The target was a mollusc protein with a cytosolic fatty-acid binding domain. The site lay mostly on its β-strands, where Ile95 and nearby loop residue Ile125 offered a hydrophobic patch among charged groups such as Glu88, Asp89, Lys97, Arg123 and Asp128.

Target sequence: MAEKFVGHWKLEKSDNFDEYMKSMGVNVILRKVGNSITNYEEIRVDGDNWEIYITSTFKNQTLKFKLGEEIDETTMDGRKCKSTFTFEDNKLIQIQKGIKSGECDSHMARHIEGDDTLICTFRNIQKDIATVRTFKRYTP

The binder was a nanobody, numbered here sequentially along its chain rather than by an antibody scheme.

Starting sequence: EVQLVESGGGVVQPGGSLRLSCVASRILSRSYSMAWYRQTPGNQRDWLATIIGSRFLFYADSVKGRFTVSRDNAKNTVYLQMNSLRPEDTALYYCRDDDDLYWGQGTLVTVSS

At the outset, the binder's CDR1 lay beside target Glu88 and Asp89, CDR2 covered the hydrophobic patch, and Arg96 in CDR3 formed a salt bridge with target Asp128. Each step made one substitution in the template, meaning the best design so far, and was judged against it. All structures and outcomes here came from computation, and none was checked by experiment.

The first step was Arg55Lys in CDR2, where the arginine hydrogen-bonded to the backbone of target Gly68. It was computed to be unfavorable, and the template stayed as it was. Lysine kept the positive charge but found no lasting contact, probably because it lacked the reach and multiple donors of the guanidinium group.

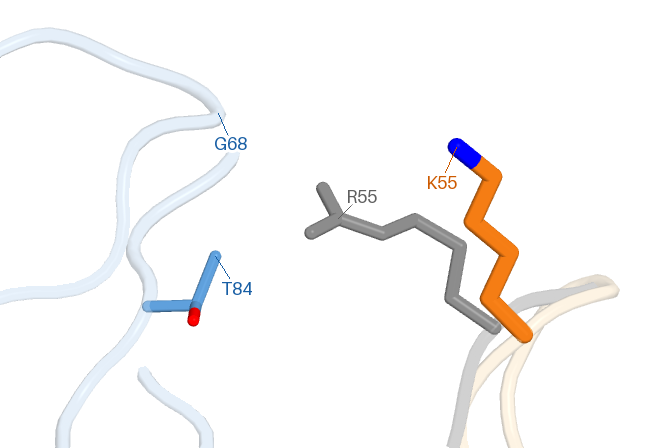
Arg55Lys near target Gly68 and Thr84, with the old side chain gray, the new one orange and target residues blue, as in all the close-ups. Only one of the repeated predictions is pictured each time, with dashes for its possible hydrogen bonds; the description keeps to bonds found in a majority of the models.

Arg30Asp reversed the charge of a CDR1 residue that only grazed target Glu88. The result was a predicted gain, and the variant became the template. The aspartate sat near the like-charged Glu88, while binder Ile52 lost its packing against target Ile125. These contacts did not explain the improvement.

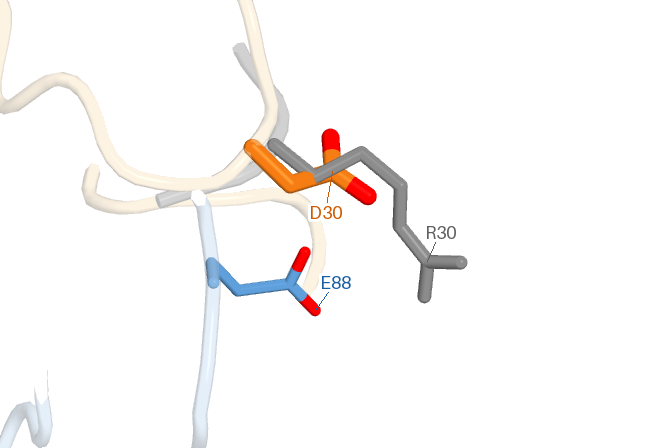
Arg30Asp beside target Glu88.

Next came Ser31Tyr, at a CDR1 serine that rested against target Glu88 and hydrogen-bonded to Asp89. This was a far poorer predicted binder and was set aside. No reliable binding pose emerged, suggesting that an aromatic ring could not fit where the small serine had nestled.

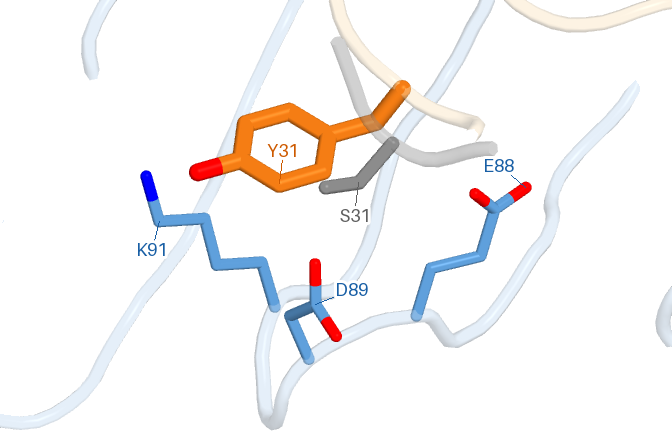
Ser31Tyr with target Glu88, Asp89 and Lys91.

In CDR3, Asp98Glu lengthened a side chain that lay against target Arg123 and formed a salt bridge with it, close to the like-charged Asp128. The substitution was expected to hurt, so aspartate stayed. Glutamate still touched Arg123 and made a backbone hydrogen bond to it, but lost the salt bridge while remaining near Asp128. Binder Asp30 now packed against Glu88, and binder Arg96 came near the positive Arg123. The extra methylene probably misplaced the carboxylate.

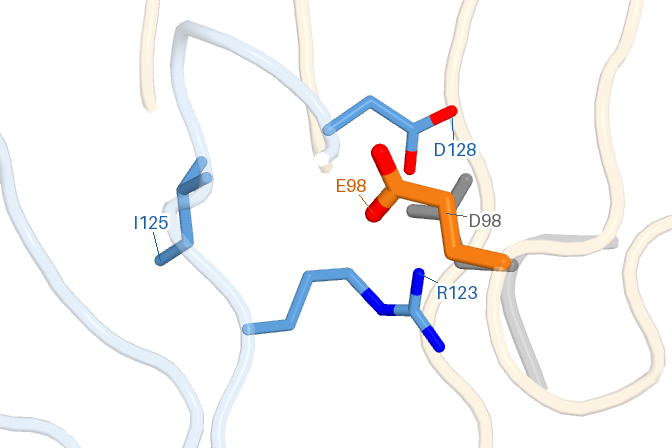
Asp98Glu with target Arg123, Ile125 and Asp128.

Tyr32Gly removed a CDR1 ring that made only glancing contact with target Asp89. It was predicted to strengthen binding and was carried forward. Glycine had no persistent contact of its own, but neighboring Ser31 gained backbone and side-chain hydrogen bonds to target Glu88. Less bulk and a freer backbone may have let the loop settle more closely.

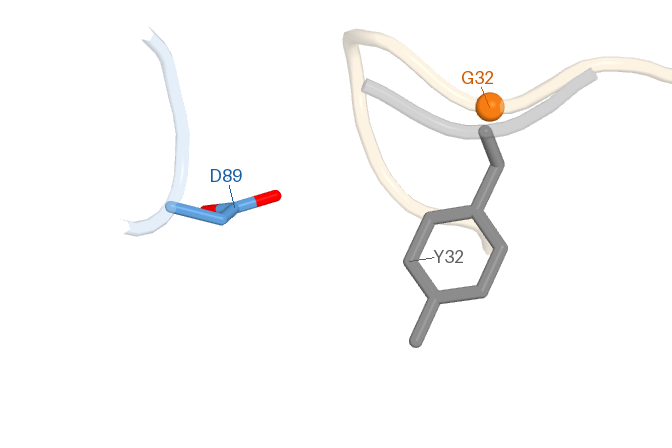
Tyr32Gly near target Asp89.

Phe56Asn put a small amide in place of a CDR2 ring lying on target Thr84 and Ile95. A predicted loss followed, and phenylalanine was retained. Asparagine reached only Ile95, and binder Arg55 lost its hydrogen bond to Gly68. The ring had apparently both covered the surface and helped to position its neighbor.

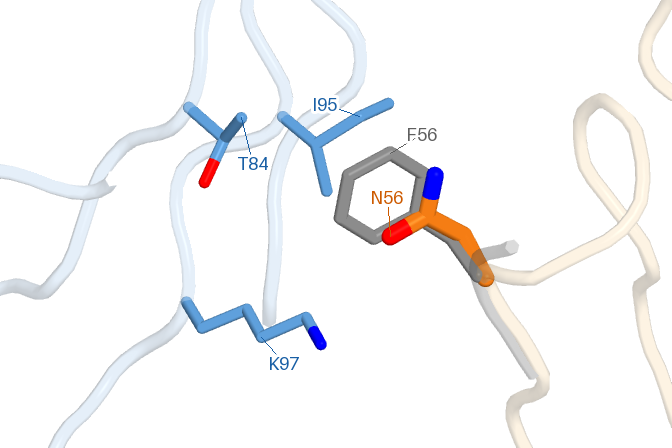
Phe56Asn with target Thr84, Ile95 and Lys97.

Arg55Thr returned to the arginine that bonded to the backbone of target Gly68. The change was computed to be unfavorable and was dropped. Like lysine, threonine held no stable contact, consistent with a need for a long hydrogen-bond donor to reach that loop.

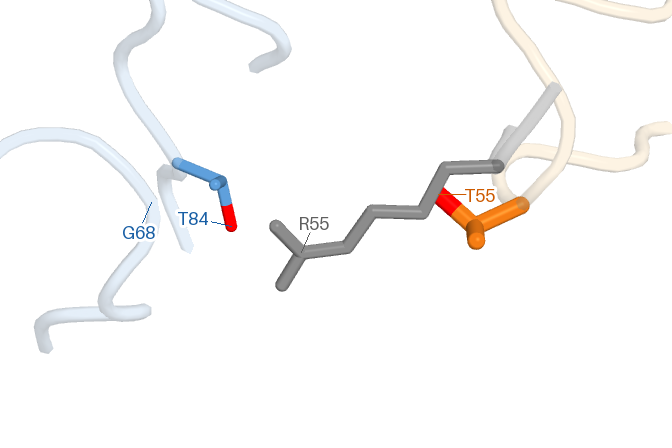
Arg55Thr near target Gly68 and Thr84.

The following step, Ile52Ser, altered a CDR2 side chain packed against target Ile95 and His107. It was predicted to weaken binding greatly and was not kept. The variant had no dependable pose, presumably because a small hydroxyl could not fill the nonpolar space that isoleucine had occupied.

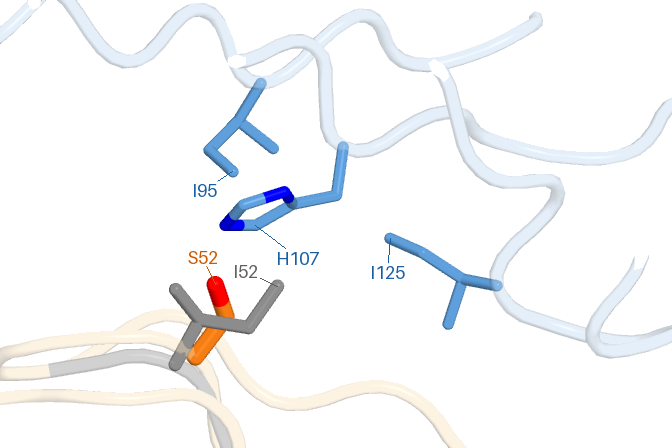
Ile52Ser, laid onto the earlier design's pose, with target Ile95, His107 and Ile125.

Phe58Asn replaced a CDR2 ring that touched target Ile95, Lys97, Asp105 and Ile125. The predicted loss was large, and the template was unchanged. The complex could no longer be modelled with confidence. A broad ring can cover both isoleucines and the aliphatic stem of a lysine, which a short polar amide probably could not do.

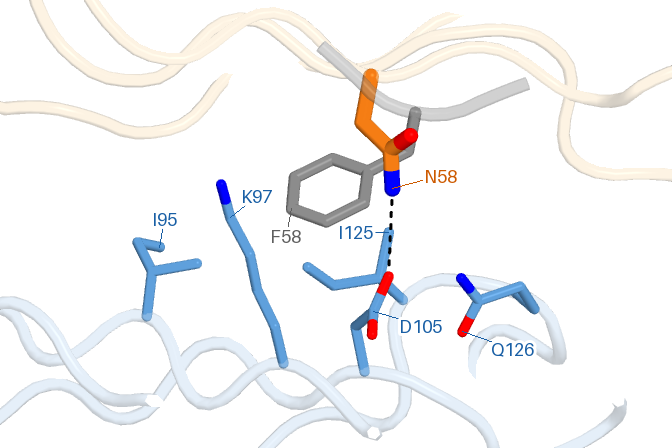
Phe58Asn with target Ile95, Lys97, Asp105, Ile125 and Gln126.

Asp98Gln neutralized the CDR3 residue that paired with target Arg123 and lay near Asp128. It was expected to hurt badly, and aspartate again stayed. Glutamine made only a backbone hydrogen bond to Arg123. Binder Ser31 gained packing on Ile93 but lost a hydrogen bond to Glu88, and binder Ser33 lost its bond to Arg123. Since glutamate had done less harm, negative charge here seemed worth more than any relief from repulsion by Asp128.

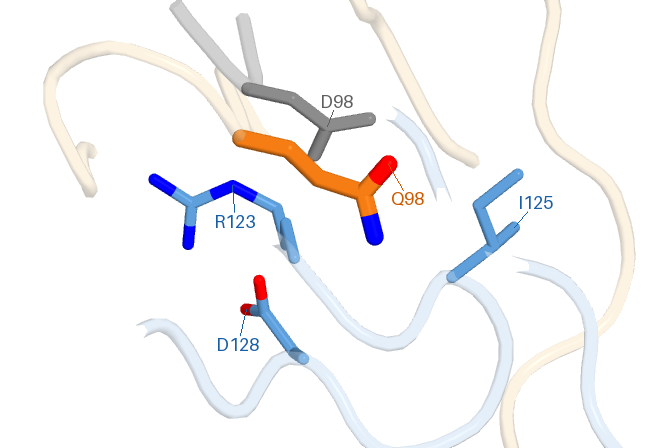
Asp98Gln with target Arg123, Ile125 and Asp128.

Phe56Tyr added a hydroxyl to the ring resting on target Thr84 and Ile95. This was computed to be strongly unfavorable and was discarded. Tyrosine kept only the Ile95 contact, and hydrogen bonds from binder Ser31 to Glu88 and from Arg55 to Gly68 disappeared. The hydroxyl may have displaced the ring and shifted the binder with it.

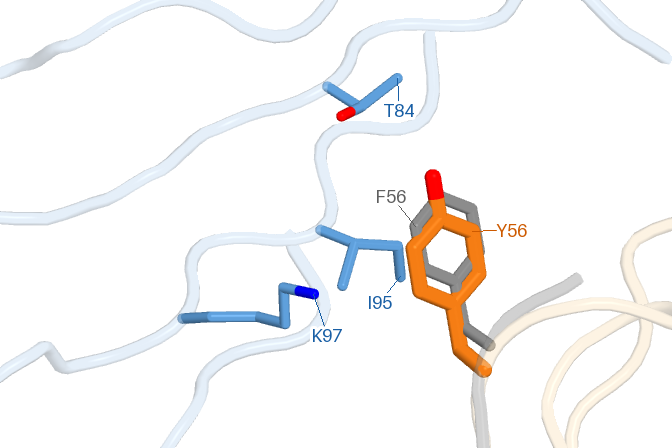
Phe56Tyr with target Thr84, Ile95 and Lys97.

Phe58Ala cut the ring spanning target Ile95, Lys97, Asp105 and Ile125 back to a methyl group. The variant was a much poorer predicted binder and went no further. As with asparagine, no trustworthy pose was found. Alanine is nonpolar, so the shared problem was probably the loss of the ring's large surface.

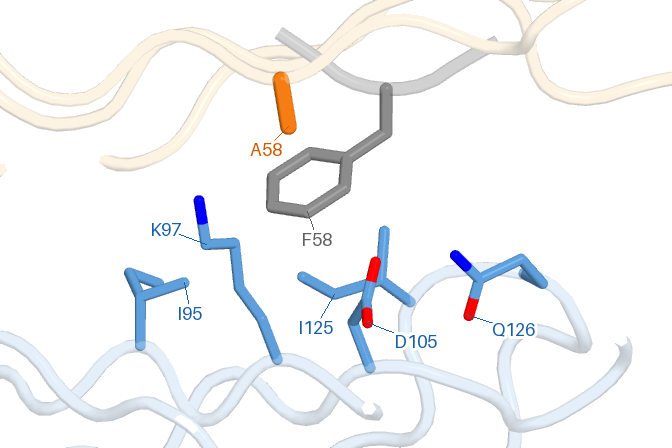
Phe58Ala with target Ile95, Lys97, Asp105, Ile125 and Gln126.

Back in CDR1, Ser33Arg replaced a serine hydrogen-bonded to target Arg123. It was predicted to weaken binding severely and was not adopted. The new arginine leaned on target His107 but brought positive charge near Arg123, and binder Asp98 lost its packing and salt bridge there. Crowding and repulsion probably disrupted that pairing.

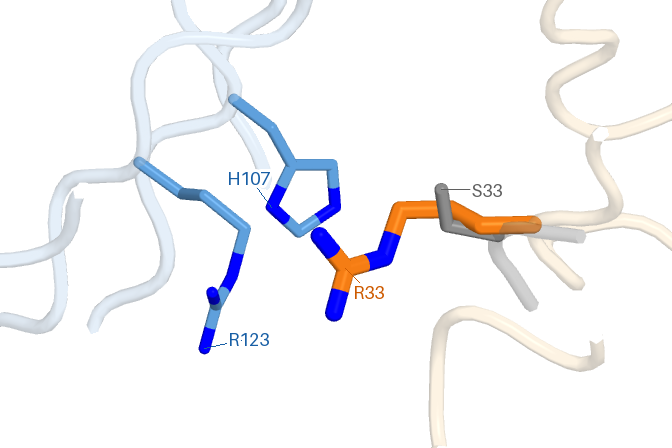
Ser33Arg with target His107 and Arg123.

Ser33Gly instead removed the side chain of that same serine bonded to target Arg123. This was expected to help, and it became the new template. Glycine merely brushed His107, but CDR1 rearranged its contacts. Binder Asp30 packed against Glu88, and both Asp30 and Ser31 gained backbone hydrogen bonds to Asp89, while Ser29 lost its bond to Asp89 and Ser31 its bonds to Glu88. Extra room or flexibility may have allowed a better fit.

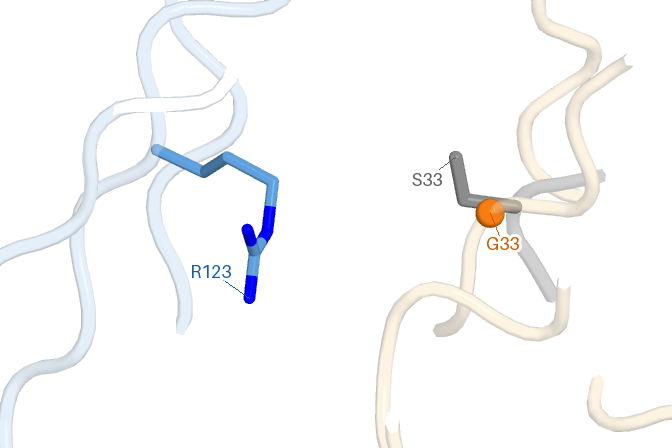
Ser33Gly near target Arg123.

Phe56Tyr was then tried on this template, where the phenylalanine still lay on target Thr84 and Ile95. It gave a predicted loss, milder than before, and was not kept. Tyrosine again touched only Ile95. Every replacement tried here had given up Thr84, suggesting that this contact favored the plain ring.

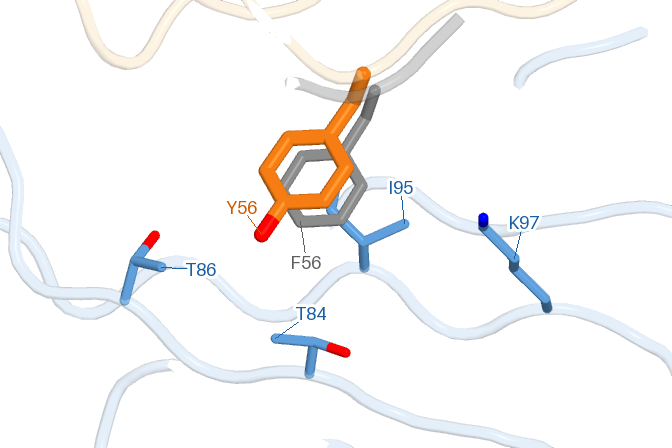
Phe56Tyr with target Thr84, Thr86, Ile95 and Lys97.

The best design overall carried Arg30Asp, Tyr32Gly and Ser33Gly, all in CDR1. It was a far better predicted binder than the starting nanobody, with a confidently modelled interface.

Final sequence: EVQLVESGGGVVQPGGSLRLSCVASRILSDSGGMAWYRQTPGNQRDWLATIIGSRFLFYADSVKGRFTVSRDNAKNTVYLQMNSLRPEDTALYYCRDDDDLYWGQGTLVTVSS

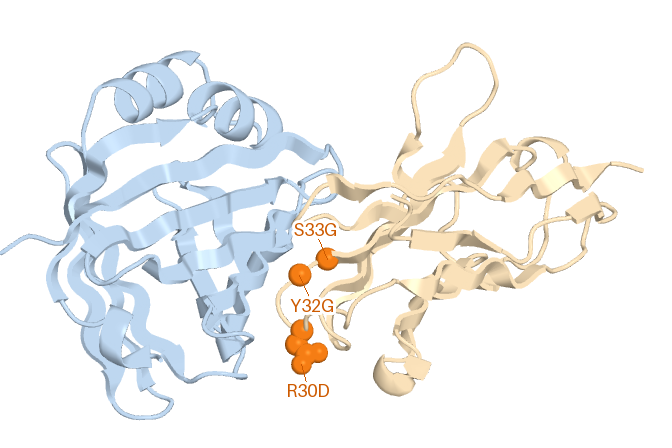
The final complex, with the target pale blue, the binder pale orange and side chains that differ from the start as orange spheres.

Taken together, the predictions favored large nonpolar side chains over the target's Ile95 and Ile125: isoleucine at binder position 52 and phenylalanine at 56 and 58, with Trp47 and Thr50 as untested supporting contacts. Smaller or more polar replacements at 52, 56 and 58 were disfavored, even tyrosine at 56. Arginine was preferred at 55 and aspartate at 98, although the final model showed neither the Gly68 bond nor the Arg123 salt bridge, so those explanations remained tentative. Asp98 still lay against target Arg123, and the unvaried Arg96 still paired with target Asp128.

Beside target Glu88 and Asp89, the predictions favored a compact CDR1, with serine at 31, glycines at 32 and 33 and, for unclear reasons, aspartate at 30. They argued against bulk at 31 and against a long, positive side chain at 33, facing target Arg123.